The target was a DUF6415 family natural product biosynthesis protein from Streptomyces.

Target sequence: MDDESGESALPVDLVTIARTVERVLGRGPGLPERSWVDATTRQLQGQLSLLLLEDLGDTDSAPVRELHRTAYRLLDRHGRPDAGTPPSHAYAYLRRLATVTRAVAALYASGSQ

Starting antibody Fv: VH: QVQLQESGPGLVKPSETLSLTCTVSGFSISSADWHWVRQAPGKGLEWLGVINRVGYTDYNTPFTSRLTISVDTSKNQFSLKLSSVTAADTAVYYCARYSAIDDNHWGQGTLVTVSS VL: EIVLTQSPDFQSVTPKEKVTITCRASQSVFNRLHWYQQKPDQSPKLLIKHASTLQSGIPSRFSGSGSGTDFTLTINSLEAEDAATYYCQQIQILYFTFGQGTKLEIK

In silico complex, binder last:
């Protein structure tokens, strides 16, 4: 079991996503334990992947297209951290993942209403 | 309602390129990710690859050197090309779209036979 | 590179029996695992989303359970129409993968 969120329900659980994002972006200074960084990264990767399966709206604006491009690059097999990734780089990736996941979740929320 | 329909030649000669097209109706092709899956006779489902809504592709590892997936937004279609085919590429080919909310959409499948 | 391994590959079963099929992932997929049923000459049919959510129109004798790496599809009272091949699929990462399949035949 890689996380303790309540992420199990359909539709997409935006509350859990927001809490996870806040735990990452709202942290104080300092490098977290690597195990926490890795587990939280897997959780957010899955949350972002789930969001990208859905209709996020057909609005074809440059900022939205660039957000999609960034999201797919973060999830690409060659762009993700692995065991050899330095701790600071793994945490930087997690923070960028959280920022992008927040933005994509906002698109999902606005399109689902 | 979303509908997917595969089309293309049912017979391809060894060493040539297998080419299929999936026509999408009831949904904008630019709003989702689009997948190809195949199934050889008597065998399991094999995911081939995806083209996402921003045009990036990701292919199953055995196919990275032979597979090309592309999209034609003007025709609301996406396509598969598999080069250098052999009898092992004989299969039913499906195009598909997945969703966490809605049912998944699969084409009806088209059999492609690789034979001299 | 998430690999899904199903067990068993094949099972010959008697109607009315309880059938259990397992799927094990090489790394956690949380609850992002789907189950499909495929009958001969048909497209795969989605039975269960997200490990345990039974899809509309699927008989209640089907159920799914599990999370993380270990998942189970259960058919509580097998019927003759359930003879089919069953596949698990992960959707944790957008490059999806399928298990190798479990074929059920009715005696």

Binding was never measured; all structures and outcomes described here are computational predictions.

The first candidate carried H:S31R in CDR-H1 (H: and L: mark the binder's heavy and light chains, each numbered sequentially; target residues have no prefix). The original serine hydrogen-bonded to D58. The mutant was predicted to bind better than the starting design and became the current lead. Arginine lay against D55 and G57 and formed a salt bridge with D55, suggesting that a long, positive side chain suited this acidic loop.

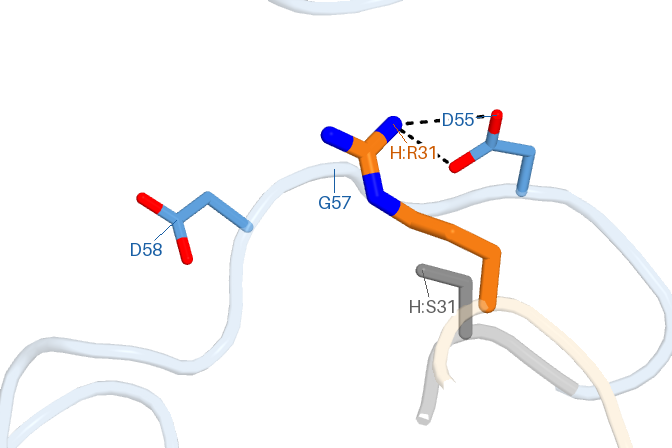
H:S31R beside target D55, G57 and D58, with the old side chain in gray, the new one in orange and target residues in blue. These views use one predicted model apiece and draw its polar contacts as dashes; the text counts only contacts that most of the models share.

In CDR-H2, H:R53K replaced an arginine that touched H68 and hydrogen-bonded to Y72 and the backbone of L52 and E54. This variant bound better in the predictions and was kept, so the current lead now carried both mutations. Lysine preserved both backbone bonds and rested against H68 and Y72. Its smaller charged group may have fitted more easily, although such similar contacts left the gain largely unexplained.

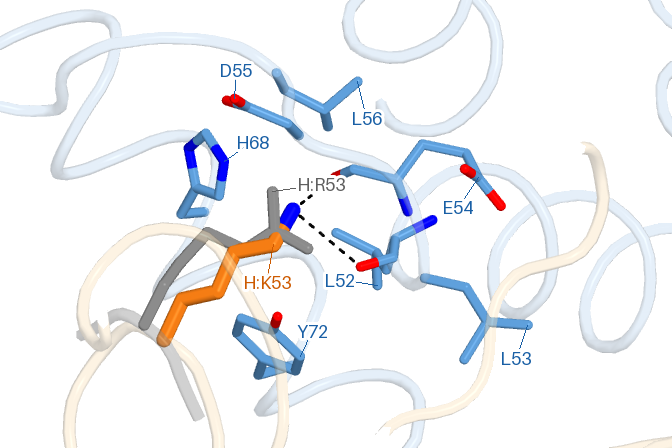
H:R53K with target L52, E54, H68 and Y72.

H:D33F removed a CDR-H1 aspartate that touched Y72 and hydrogen-bonded to it. It left the modelled hold on the target much looser than that of the current lead. Phenylalanine contacted L52, L53 and Y72, but the aspartate's hydrogen bond was gone, as were both bonds from H:K53 to the target backbone. The ring probably disrupted polar interactions worth more than the added packing.

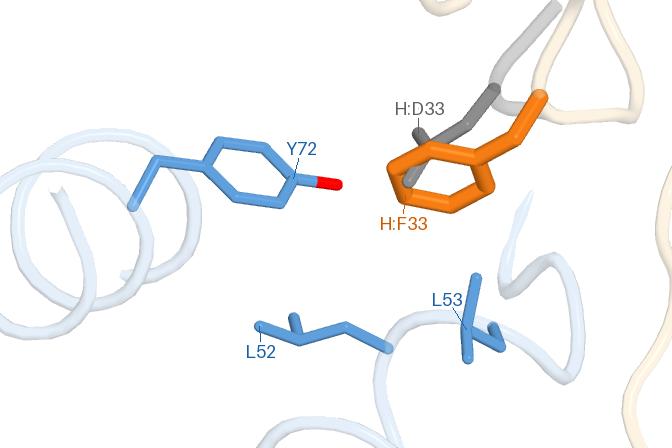
H:D33F with target L52, L53 and Y72.

L:R32F altered a CDR-L1 arginine lying against G46 and L50 on a target helix. In a word, predicted binding was worse. Phenylalanine retained both contacts and added Q47, so the cause was not evident, though a rigid ring may have been awkward against this helix.

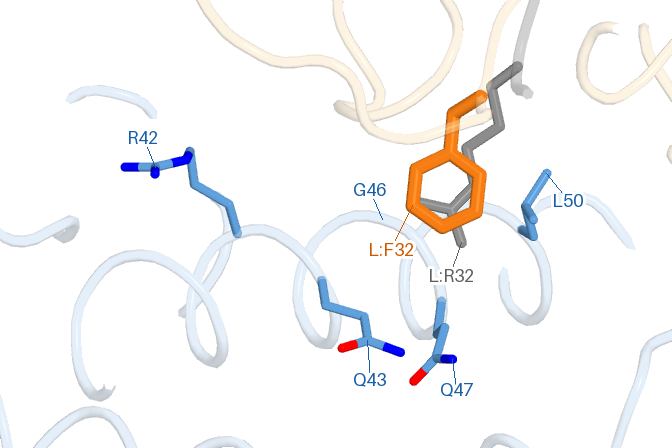
L:R32F with target G46, Q47 and L50.

In CDR-H3, H:A100K lengthened an alanine whose backbone hydrogen-bonded to E54. Relative to the current lead, it sharply lowered predicted affinity. Lysine only grazed L53 and E54, the backbone bond disappeared, and H:R31 and H:K53 also lost contacts. The site apparently could not accommodate a long side chain, even one opposite in charge to E54.

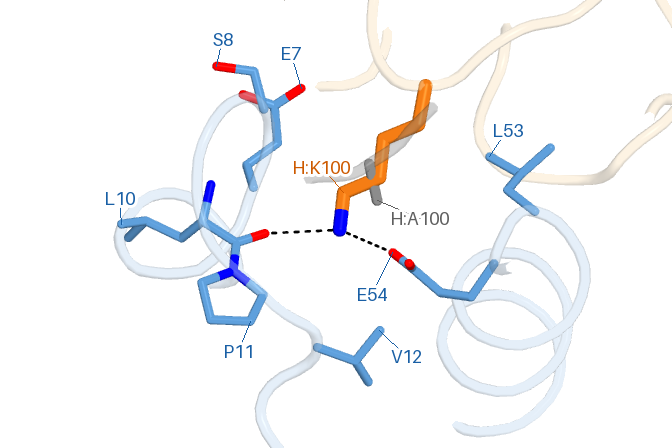
H:A100K with target P11, L53 and E54.

H:K53W exchanged the lysine that bonded to the L52 and E54 backbone and touched H68 and Y72. The outcome was a large loss of computed binding. Tryptophan kept only the H68 contact, and the binder shifted on the target. The bulky indole probably could not take the place of an ammonium group donating hydrogen bonds to two carbonyls.

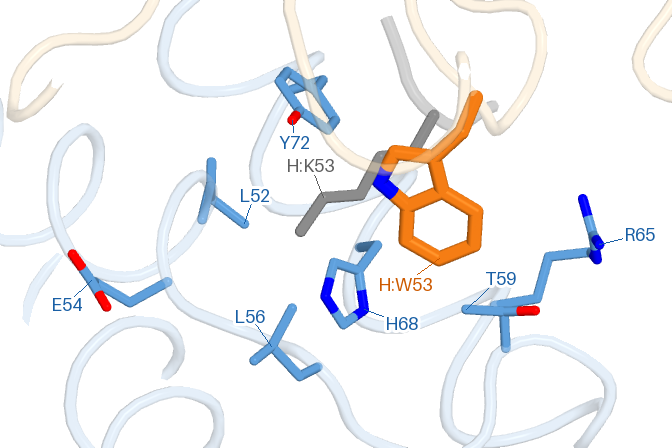
H:K53W with target L52, E54, H68 and Y72.

L:Y95F removed the hydroxyl from a CDR-L3 tyrosine in marginal contact with R77 and R80. This candidate was expected to be a poorer binder than the current lead. Phenylalanine settled against R77, while H:D33 lost its packing with Y72. The local contacts offered no clear explanation.

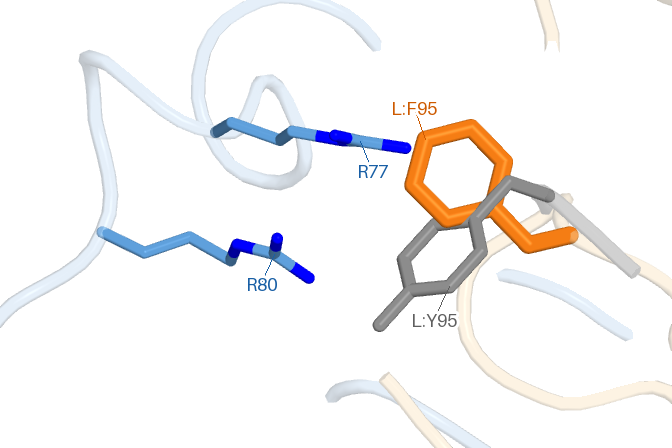
L:Y95F with target R77 and R80.

Next door, L:L94F enlarged a leucine nestled against S49, Y72 and L75. The variant was predicted to bind far worse and was dropped. Phenylalanine kept those partners and reached L52, but L:Q92 lost its hydrogen bond to the R42 backbone. Fitting the ring in may have displaced the neighbouring part of CDR-L3.

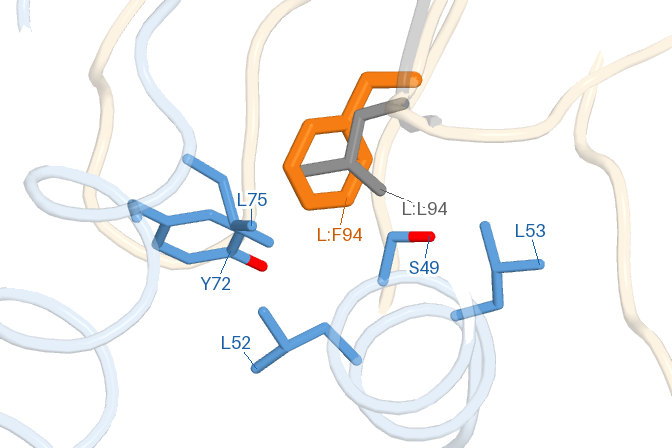
L:L94F with target S49, L52, Y72 and L75.

L:F96N put a small polar side chain in place of a CDR-L3 ring that touched L53. It loosened the predicted hold on the target. Asparagine found no stable partner on the target, and H:Y56 lost its interactions with Y72 and R73. Hydrophobic cover for L53 seemed to help seat the surrounding interface.

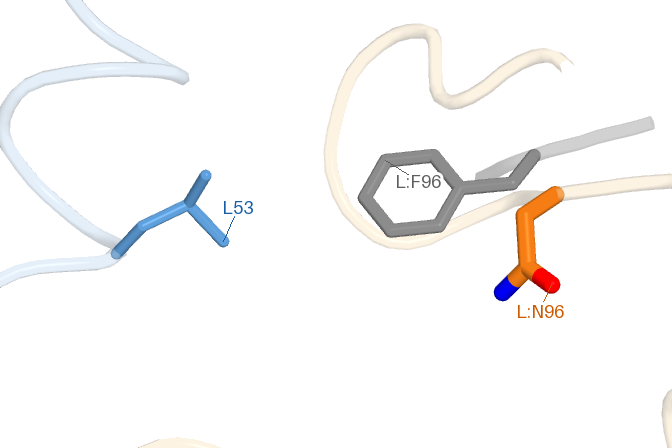
L:F96N with target L53.

H:R31P replaced the CDR-H1 arginine, which in the current lead ran along D55, G57 and D58 and formed a salt bridge with D55. Put simply, the binding prediction was worse. Proline only brushed D55 and T59, presumably lacking both the reach and the charge to engage the loop.

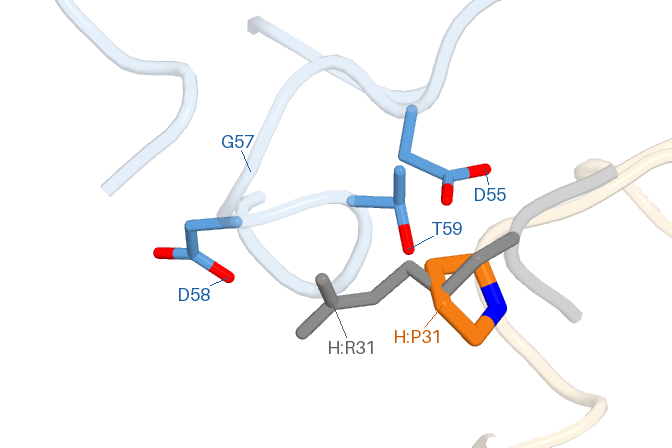
H:R31P with target D55, G57, D58 and T59.

H:R31Y substituted an aromatic residue for the same salt-bridging arginine. With the current lead as the baseline, it lowered computed affinity. Tyrosine still covered D55, G57 and D58 but could not form the ion pair, which suggested that charge mattered here beyond packing alone.

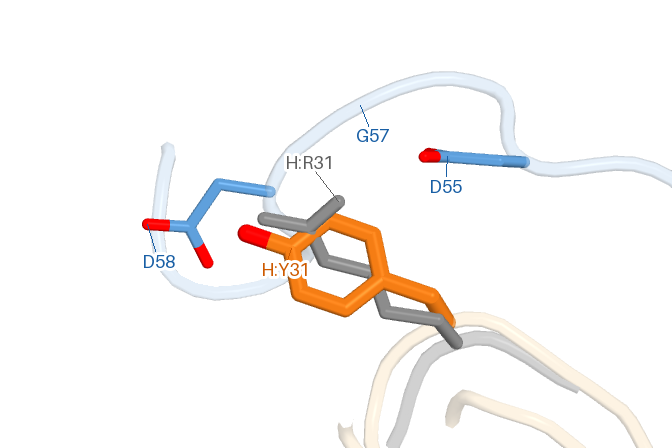
H:R31Y with target D55, G57 and D58.

H:K53L placed an aliphatic residue where lysine had hydrogen-bonded to the backbone of L52 and E54. The result was a large predicted loss of binding. Leucine touched T59 and H68, but its side chain had no hydrogen-bond donor. As with tryptophan, the missing backbone bonds were the likely cause.

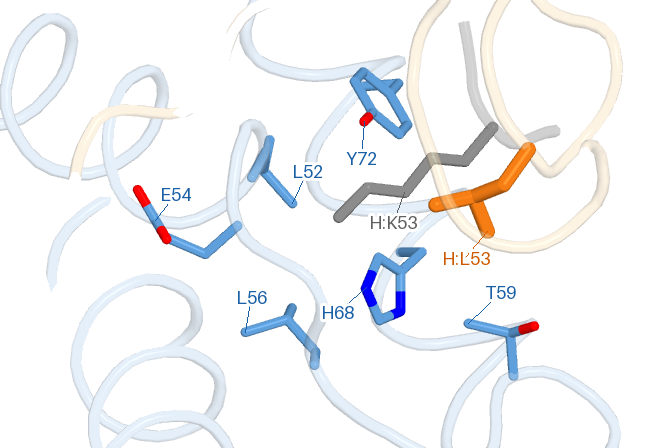
H:K53L with target L52, E54, T59 and H68.

H:Y98L changed a CDR-H3 tyrosine that scarcely reached L53. The candidate was predicted to bind on par with the current lead and was not carried forward. Leucine made fuller contact with L53, but this packing apparently added little.

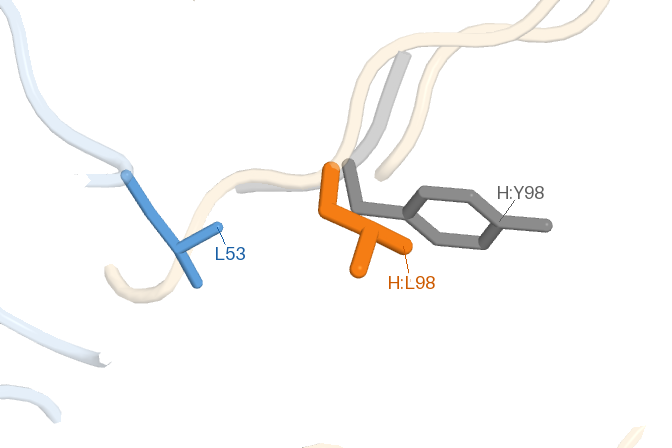
H:Y98L with target L53.

H:S99T added a methyl group to the adjacent serine, a hydrogen-bond partner of E54. This variant showed weaker modelled binding and was set aside. Despite keeping a hydroxyl, threonine lost the bond and only skimmed L53 and E54. Its branching may have turned the hydroxyl away from the carboxylate.

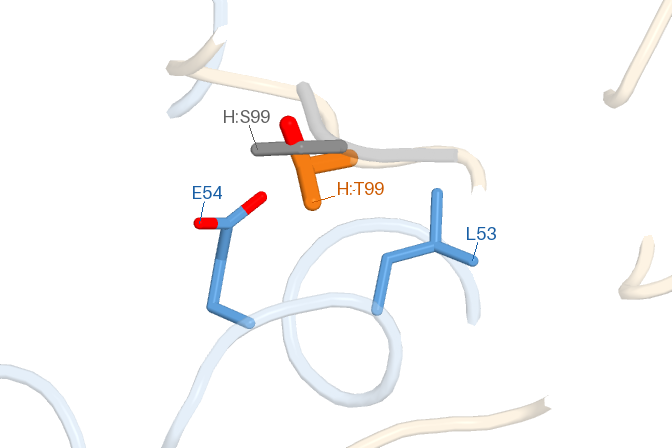
H:S99T with target L53 and E54.

L:Y95P replaced the CDR-L3 tyrosine lying at the edge of R77 and R80. It tightened the predicted hold on the target, and the candidate became the current lead. Proline rested against R77, the H:K53 backbone gained a hydrogen bond to Y72 and H:Y98 met L53, while L:L94 left L75. Because phenylalanine had also contacted R77 yet fared worse, the benefit more plausibly came from proline shaping or stiffening the loop.

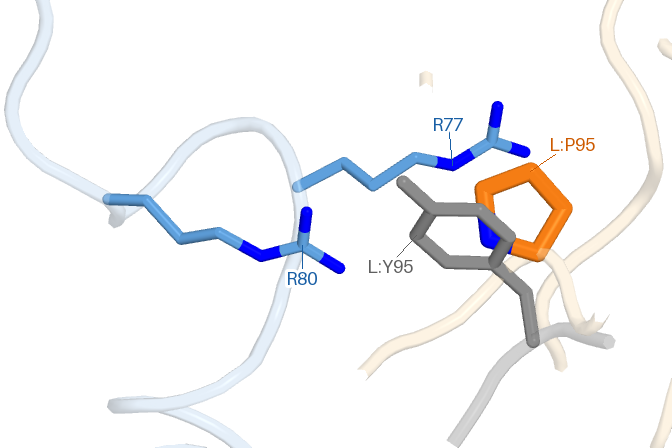
L:Y95P with target R77 and R80.

L:R32L removed the CDR-L1 arginine, which in this lead touched G46 and formed a salt bridge with E7. The predicted effect was, in short, neutral, and arginine was retained. Leucine lay against G46 and L50. Either that packing offset the lost salt bridge, or the bridge contributed little.

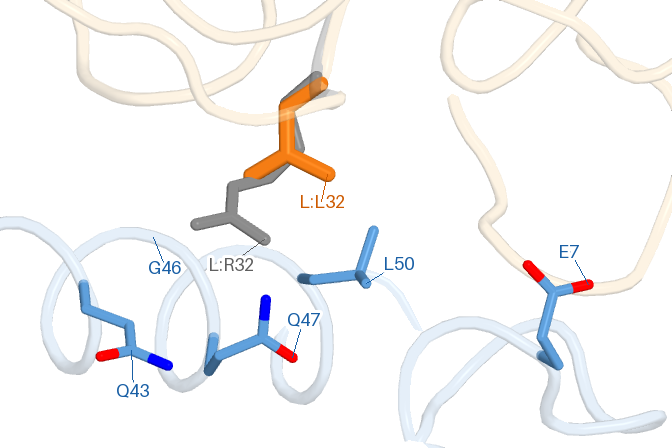
L:R32L with target E7, G46 and L50.

The best design overall was H:S31R/H:R53K/L:Y95P. It was predicted to bind far better than the starting Fv, with a confidently modelled interface.

Final sequence: VH: QVQLQESGPGLVKPSETLSLTCTVSGFSISRADWHWVRQAPGKGLEWLGVINKVGYTDYNTPFTSRLTISVDTSKNQFSLKLSSVTAADTAVYYCARYSAIDDNHWGQGTLVTVSS VL: EIVLTQSPDFQSVTPKEKVTITCRASQSVFNRLHWYQQKPDQSPKLLIKHASTLQSGIPSRFSGSGSGTDFTLTINSLEAEDAATYYCQQIQILPFTFGQGTKLEIK

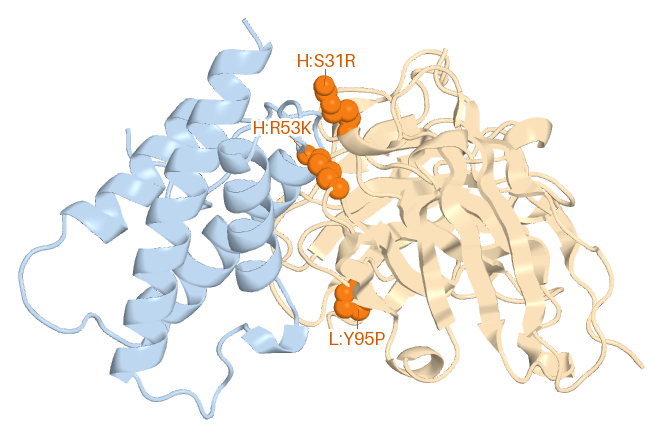
The final complex, with the target in pale blue, the binder in pale orange and the side chains of H:S31R/H:R53K/L:Y95P as orange spheres.

Taken together, the predictions favored a binder that made well-placed polar contacts with the target's L52–D58 stretch and with Y72. This called for arginine at H:31 to pair with D55, lysine at H:53 to bond to the L52 and E54 backbone, and aspartate at H:33 facing Y72. The small residues H:S99 and H:A100 were preferred beside E54. In CDR-L3, the predictions favored proline at L:95 against R77 and, as tested before that proline was introduced, leucine at L:94 and phenylalanine at L:96. Leucine was tolerated at H:98 and L:32 without benefit.

The predictions argued against phenylalanine at H:33, L:32, L:94 or L:95, uncharged replacements at H:31 or H:53, larger residues at H:99 or H:100, and a small polar residue at L:96. Added hydrophobic contact was generally a poor trade when it cost hydrogen bonds to the target backbone.